# Designing an antibody Fv against MlaB

The target was the ABC-type transporter Mla MlaB component from Aureimonas.

Target sequence: MTSPAAHLVLDGSYDLSGLVVLREDLMRAAGETVDGVLHLDMGGVGAADVGFVQLLLSLDVSLAASGRRLTATASEAVRALFERCGAPLPAVS

Starting heavy (HC) and light (LC) variable domains, each numbered sequentially: VH: QVQLQQSGPELVKPGVSVKISCKASGYTFSNRKIYWVKQRPGQGLEWIGWIDLRSGDTKYNEKFKGKATLTADTSSSTASMQLSSLTSEDSAVYFCARRGATDLEYWGQGTSVTVSS VL: DIVLTQSPASLAVSLGQRATISCRASESLLSGDINYLNWYQQKPGQPPKLLIYRASFLASGIPARFSGSGSRTDFTLTINPVEADDVATYYCQQSKDNSMTFGSGTKLEIK

Folding the sequences together gives this model.
């Protein structure tokens, strides 16, 4: 029996002060991933900083360590941020 | 539980402005955008714009630029929409909505605006 | 701007039968293997209620007799079997970009 891939919408701005709540949302979504894939819909993210990048990279590594995958849809702002930080964007499908 | 409570009905004369509020409470997700939607009597849904409660950033449907102005008060978690230069075409129910984990799961109860001459 | 065309504008269906509502987008809603098309139900005097997201996923608390299918530009909402509580107007809505577009709506009645 298979379940749908886990999915989480991120919508708005994510500065340093908002990262605690974001981290909690990400951990909950990861814990609910039943088929090994978590998809982040980041099309609605308008602004973020380096902490956001670090959280997503950490999540990507953590999921991979357990045989799970992170995929994402990214806004222009998120793509530009990852480029500016010199960091790889999690797999975009 | 997430709640979006809108201000009460408005009966106004043409040419004036009205301000509608939408207070968010019980938020359990990091998502901060409030979406505004217009529905004229017996008609469909029309997106007006959104505002990010954290940053104050906005985006408008081109049709509503100059008609609607979105503002936010982060300290009270309240989004507001001002409608200017009201005409009979502005008589409608106006909804605020917020994305949950999936999409627009949370909607306000709607605010009826009636413009009468 | 993405235009969503719904058909039919209204339909009448007998209790216990199948209702099928179509939504066509002016451009593909597929991105990253995800179809960014939602379905909402709205009853008079109430706000819209999310039924289906990403074309085919059932929203929390929605009965399994609602289902969505389709991809890219052509999408279908199916209600089977139709019950009295399903009398409402149904809207498709795209969530692919930062703006939102709703279809014109389909009114479902029991005949």
């Amino acid at each position: 029996m298979t379940s749908p891939a886990a999915h989480l919408v991120l919508d708005g701005s994510y500065d340093l002060s908002g990262l605690v709540v974001l981290r909690e949302d990400l951990m909950r979504a990861a814990g609910e991933t039943v088929d090994g894939v978590l998809h982040l819909d980041m099309g609605g993210v308008g602004a973020a900083d380096v902490g956001f990048v670090q959280l997503l990279l950490s999540l990507d590594v953590s999921l991979a360590a357990s045989g799970r995958r992170l995929t994402a849809t990214a806004s222009e702002a998120v793509r530009a941020l990852f480029e500016r930080c010199g960091a790889p964007l999690p797999a975009v499908s | 539980q997430v709640q979006l409570q809108q201000s009460g009905p408005e009966l106004v004369k043409p040419g004036v402005s009205v301000k509608i509020s939408c207070k968010a409470s019980g938020y359990t997700f990091s998502n901060r955008k409030i979406y505004w939607v217009k529905q004229r009597p017996g008609q469909g849904l029309e997106w007006i714009g959104w505002i990010d409660l954290r940053s104050g950033d906005t985006k408008y449907n081109e049709k509503f630029k100059g008609k609607a102005t979105l503002t936010a008060d982060t300290s009270s978690s309240t989004a507001s929409m001002q409608l200017s230069s009201l005409t009979s075409e502005d008589s409608a129910v106006y909804f605020c909505a917020r994305r949950g984990a999936t999409d627009l799961e949370y909607w306000g109860q709607g605010t009826s605006v009636t413009v009468s001459s | 701007d993405i235009v969503l065309t719904q058909s039919p504008a209204s339909l009448a269906v007998s209790l216990g039968q199948r209702a099928t509502i179509s939504c066509r987008a002016s451009e593909s809603l597929l991105s990253g293997d995800i179809n960014y098309l939602n379905w909402y139900q709205q009853k008079p005097g109430q706000p819209p209620k999310l039924l289906i997201y990403r074309a085919s996923f059932l929203a929390s608390g929605i009965p399994a007799r609602f289902s969505g299918s389709g991809s890219r530009t052509d999408f279908t909402l199916t209600i089977n079997p139709v019950e009295a509580d399903d009398v409402a107007t149904y809207y498709c809505q795209q969530s692919k970009d930062n703006s939102m577009t709703f279809g014109s709506g389909t009114k479902l009645e029991i005949k």

All structures and binding effects described here were computed, and none was tested by experiment.

## Loops facing the target's strands and turns

Step 1 combined HC Asn31Gly, HC Arg54Gly and LC Tyr36Phe. HC Asn31 had hydrogen-bonded to target Tyr14 and the backbone of Val9 and Asp11, HC Arg54 had bound target Asp15 and Ser17, and LC Tyr36 had only grazed the target. The variant ranked lower and could not be placed reliably. Stripping away these polar groups probably removed anchors, though their separate contributions were unresolved.

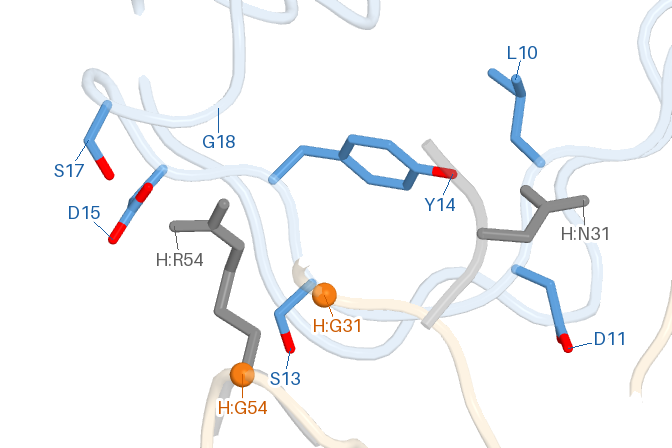
HC Asn31Gly and HC Arg54Gly overlaid on the parent pose near target Asp11, Tyr14 and Asp15, with old side chains gray, new ones orange and target residues blue. Here and below, any dashes link polar atoms that lie close in one sampled model; the description keeps to bonds found in a majority of the models.

Step 2 made LC Arg54His in CDR-L2, where arginine had packed against and hydrogen-bonded to target His7. The ranking was about level, so the starting design remained the parent sequence. Histidine kept both interactions, and LC Tyr36 gained a hydrogen bond to target Asp41, suggesting that arginine was replaceable here.

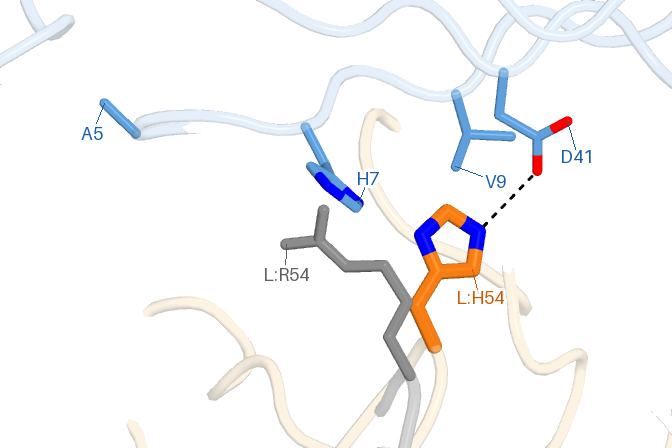
LC Arg54His beside target His7 and Asp41.

Step 3 introduced HC Tyr35Lys, LC Ser31Asp and LC Gly32Arg. HC Tyr35 had packed on and hydrogen-bonded to target Asp11, the LC Gly32 backbone had bonded to target Ser93, and LC Ser31 had no steady partner. Predicted affinity was far lower, with no dependable binding mode. Lysine may have been a poor substitute for the ring, or arginine may have strained the glycine's loop.

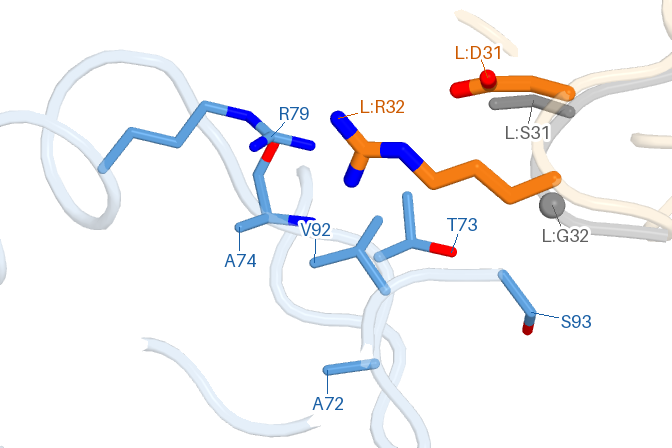
LC Gly32Arg and LC Ser31Asp overlaid on the parent pose near target Thr73 and Ser93.

## CDR-H3 and the His7–Val9 strand

Step 4 brought together HC Arg54Asn, HC Ala101Arg and LC Ser31Lys. HC Arg54 had formed a salt bridge with target Asp15, HC Ala101 had paired backbone to backbone with target Val9, and LC Ser31 lacked a contact. This variant ranked higher and became the parent sequence. HC Arg101 kept the pairing, packed on target Leu8, bonded to the His7 backbone and reached Glu32 on a helix with a salt bridge. HC Asn54 made only light contact and LC Lys31 nothing steady, so the long arginine was the likeliest contributor, although it was not tested alone.

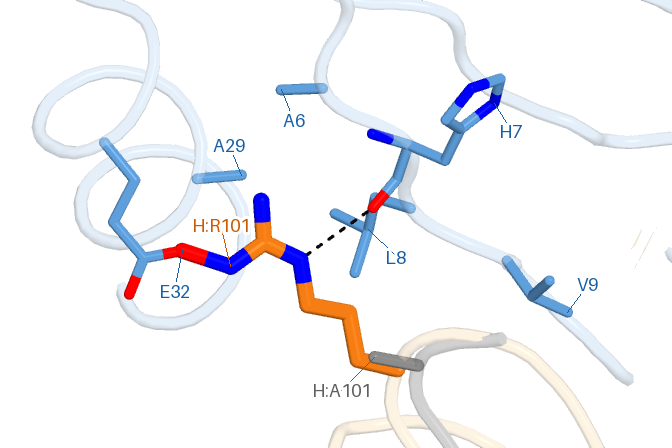
HC Ala101Arg near target His7, Leu8, Val9 and Glu32.

Step 5 tested HC Arg101Val, replacing that link between the target's strand and helix. The variant scored far below the parent sequence, and its position on the target was uncertain. Valine could not supply the salt bridge, but neither had the original alanine, so branching next to the backbone may also have hindered strand pairing.

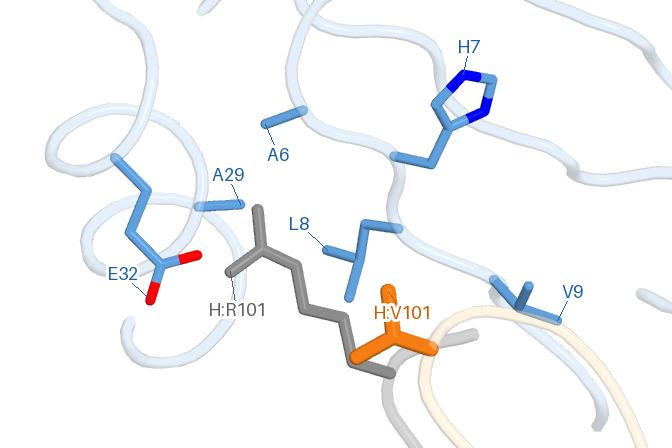
HC Arg101Val near target Leu8, Val9 and Glu32.

Step 6 changed the flanking residues with HC Gly100Thr and HC Thr102Ile. Both had only brushed target Val9. The design ranked much worse and gave no trustworthy complex. Such light contacts did not explain the loss, but glycine may have allowed a loop shape that threonine could not adopt.

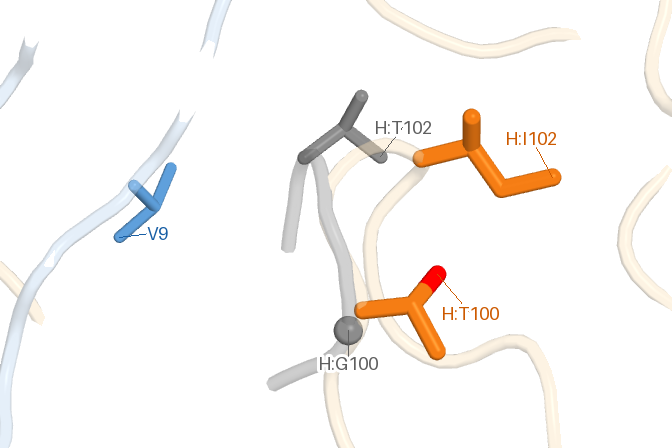
HC Gly100Thr and HC Thr102Ile beside target Val9.

Step 7 paired HC Arg101Ile with LC Arg54Ile. The HC arginine had spanned target His7 to Glu32, while the LC arginine had contacted target His7 and, in this parent sequence, formed a salt bridge with Asp41. Predicted affinity fell sharply, leaving the docking unresolved. Both charges were gone, and isoleucine at HC 101 repeated the branching of valine.

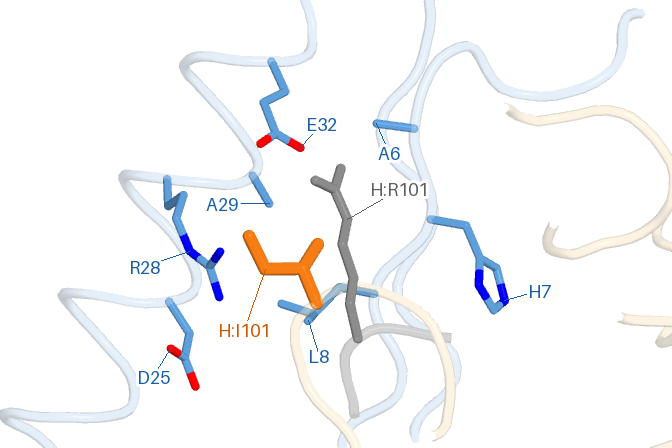
HC Arg101Ile near target His7, Leu8 and Glu32.

Step 8 combined HC Tyr35Lys, HC Arg101Lys and LC Tyr36Arg. The old residues had, respectively, bound target Asp11, bridged to Glu32, and skimmed Asp41 and Thr73. The variant ranked far lower, without a credible pose. Positive charge near acidic residues was evidently insufficient. Since HC Tyr35Lys had also appeared in step 3, the result could not establish whether lysine suited HC 101.

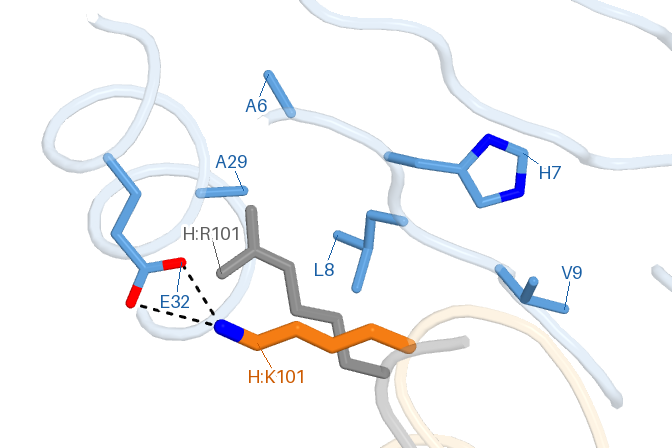
HC Arg101Lys near target Val9 and Glu32.

## The rim near target Asp25 and His7

Step 9 made HC Phe29Val in CDR-H1, where the ring had rested on target Asp25. The ranking hardly moved, and phenylalanine stayed. Valine just reached target Val21 and Asp25, while HC Asn54 gained a hydrogen bond to target Ser13. The ring's packing apparently contributed little.

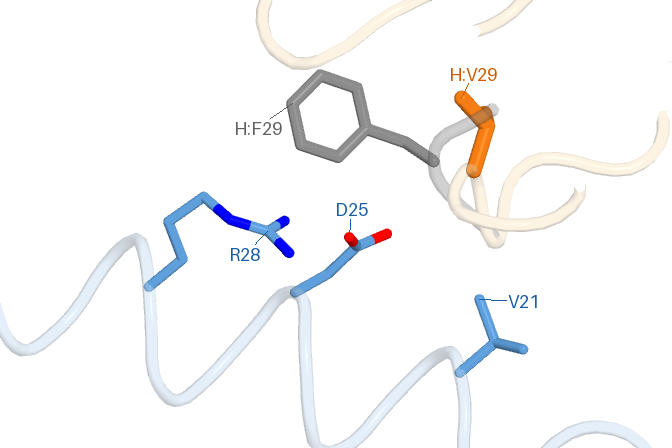
HC Phe29Val beside target Val21 and Asp25.

Step 10 tried LC Arg54Thr, replacing the residue that had contacted target His7 and Asp41. Predicted affinity was essentially unchanged, and the change was not kept. Threonine retained only a glancing contact with target His7, and LC Tyr36 packed on Asp41. This salt bridge therefore seemed dispensable, which pointed to HC Ile101 as the likelier problem in step 7.

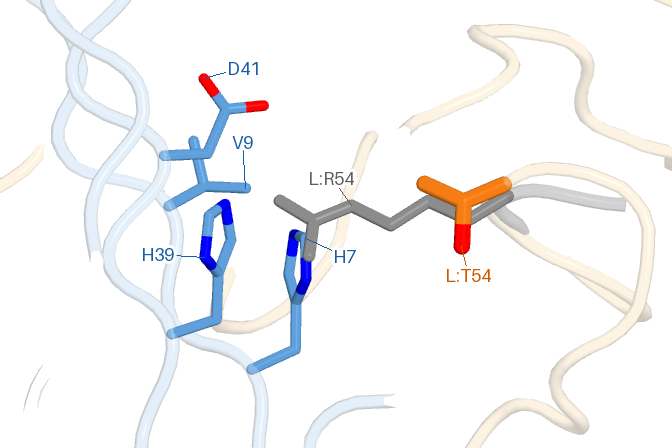
LC Arg54Thr near target His7 and Asp41.

## The heavy chain around target Asp11

Step 11 introduced HC Ser30Leu and HC Gly100Leu. The serine had nestled against target Val21 and Leu22 and hydrogen-bonded to Tyr14 and Asp25, whereas the glycine had lain lightly against Val9. The design scored well below the parent sequence and lacked a reliable placement. Leucine lacked serine's hydroxyl and may have been too bulky at either site.

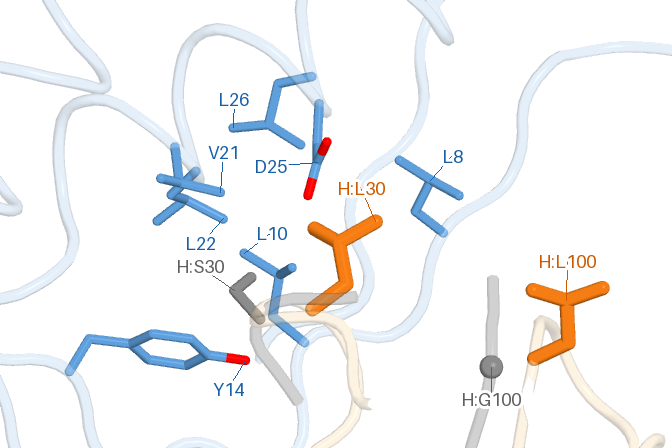
HC Ser30Leu and HC Gly100Leu with target Tyr14, Val21, Leu22 and Asp25.

Step 12 made HC Arg32Pro. Arginine had packed on target Gly12 and shared a backbone hydrogen bond with Asp11. The modelled interface deteriorated. Proline packed on target Gly12 and Tyr14, but the backbone bond disappeared, as did the HC Lys33 bond to target Gly44 and HC Tyr35 packing on Asp11. Proline's rigid ring and missing amide hydrogen probably disturbed the loop's fit.

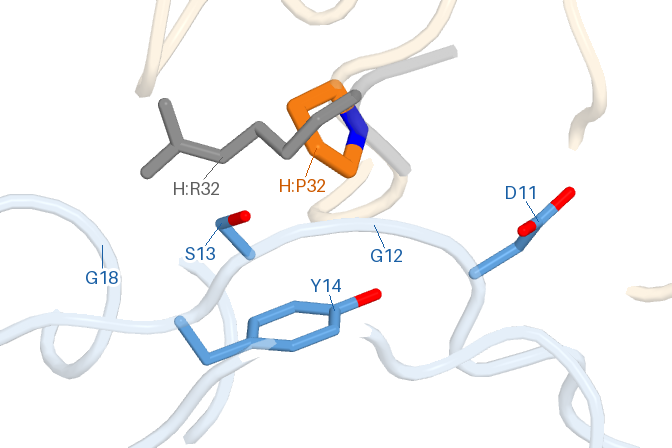
HC Arg32Pro near target Asp11, Gly12 and Tyr14.

Step 13 combined HC Lys33Thr, HC Arg99Met and HC Thr102Tyr. The lysine and arginine had both formed salt bridges with target Asp11, and the threonine had grazed Val9. The variant ranked far worse, with no convincing orientation. Leaving the aspartate without its positive partners was a plausible cause, though the bulky tyrosine could have contributed.

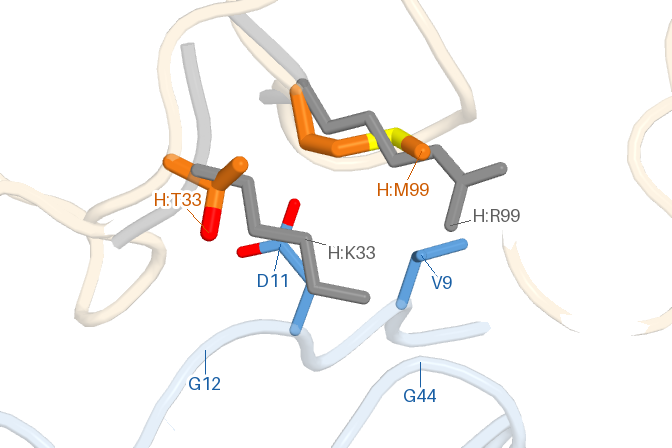
HC Lys33Thr and HC Arg99Met around target Asp11 and Gly12.

Step 14 tested HC Arg32Thr, again at the residue that paired with the target Asp11 backbone and touched Gly12. Predicted affinity was higher, and this became the parent sequence. Threonine preserved the backbone bond and added a hydrogen bond to the target Ser13 backbone. Its short polar side chain seemed to suit this turn, adding an interaction without the disruption seen with proline.

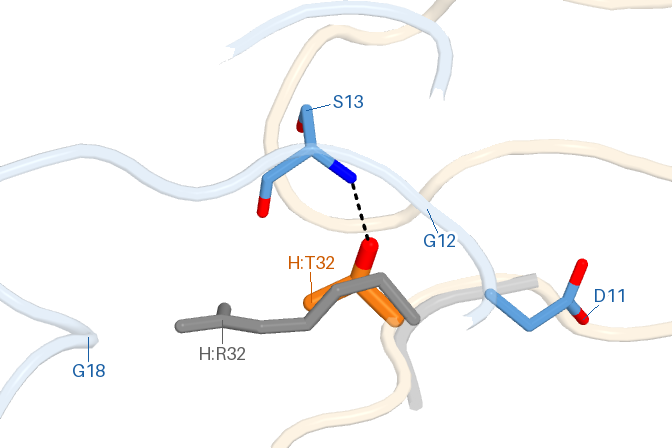
HC Arg32Thr beside target Asp11, Gly12 and Ser13.

Step 15 joined HC Phe29Asn with HC Thr102Val. Phenylalanine had packed on target Asp25, and threonine had made marginal contact with Val9. The pair ranked better, and both changes were carried forward. HC Asn29 only skimmed target Val21 and Asp25, and HC Val102 only His7 and Val9, so the contacts neither explained the gain nor assigned it to one change.

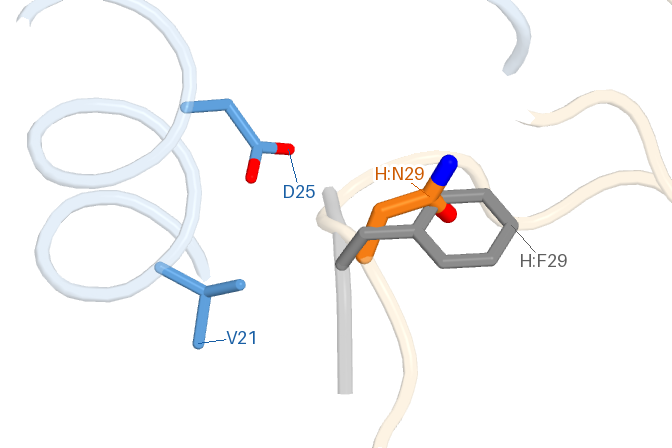
HC Phe29Asn beside target Val21 and Asp25.

Step 16 applied HC Asn31Gly, HC Lys33Met and HC Arg99Glu. All three original residues had engaged target Asp11, asparagine through the target's backbone and the others through salt bridges. The variant scored far below the parent sequence and could not be docked with confidence. The changes dismantled this polar network, and glutamate probably repelled the aspartate.

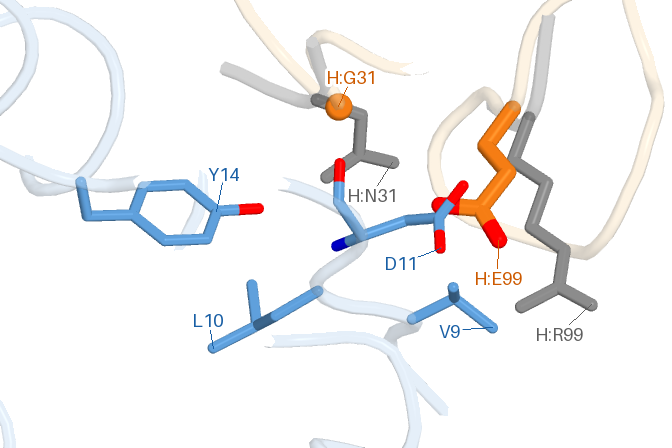
HC Arg99Glu and HC Asn31Gly overlaid on the parent pose near target Val9, Asp11 and Tyr14.

## CDR-L3 and the Gly43–Gly44 loop

Step 17 made LC Asn98Gln, lengthening a side chain that had hydrogen-bonded to the target Gly43 backbone. The ranking was similar, and asparagine was retained. Glutamine packed on target Gly44 instead, while HC Arg101 lost its packing on target Leu8 and LC Phe57 its packing on His7. The extra reach apparently offered no net benefit.

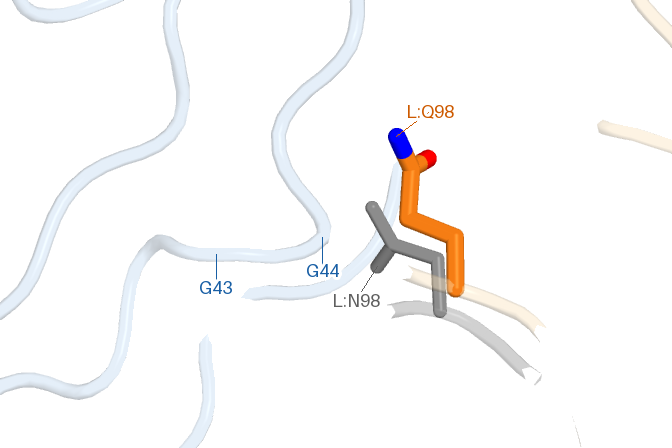
LC Asn98Gln beside target Gly43 and Gly44.

## What the target wants from a binder

The best design came from step 15 and ranked far above the start, with a confidently predicted interface. It carried HC Phe29Asn, HC Arg32Thr, HC Arg54Asn, HC Ala101Arg, HC Thr102Val and LC Ser31Lys.

Final sequences: VH: QVQLQQSGPELVKPGVSVKISCKASGYTNSNTKIYWVKQRPGQGLEWIGWIDLNSGDTKYNEKFKGKATLTADTSSSTASMQLSSLTSEDSAVYFCARRGRVDLEYWGQGTSVTVSS VL: DIVLTQSPASLAVSLGQRATISCRASESLLKGDINYLNWYQQKPGQPPKLLIYRASFLASGIPARFSGSGSRTDFTLTINPVEADDVATYYCQQSKDNSMTFGSGTKLEIK

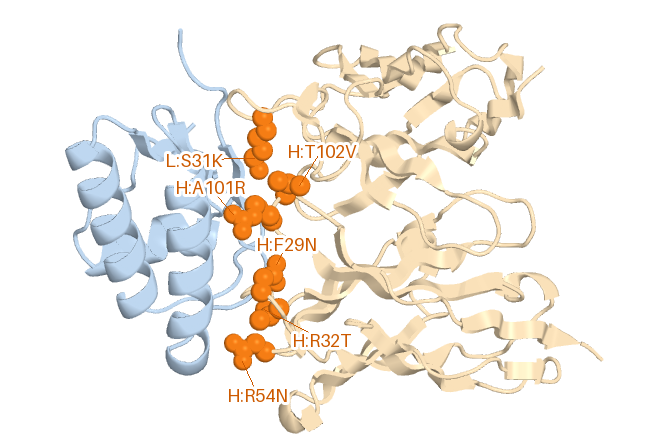
The final complex, with the target pale blue, the binder pale orange and side chains that differ from the start shown as orange spheres.

The predictions favored a polar cluster around target Asp11: positive charges at HC 33 and HC 99, tyrosine at HC 35, and an amide at HC 31 to bond with the target's backbone. These residues were only changed in combination, so their individual importance remained an inference. HC 32 favored threonine, which bonded to the backbone of both target Asp11 and Ser13.

Along the target's strand, the models favored arginine at HC 101, pairing with Val9 and reaching Glu32. Keeping glycine at HC 100 and a small hydroxyl-bearing residue at HC 30 also appeared prudent. HC 29, LC 54 and LC 98 tolerated substitution.

The predictions argued against proline at HC 32, branched hydrophobic residues at HC 101, added bulk at HC 100, and neutralizing or reversing the charges that met target Asp11.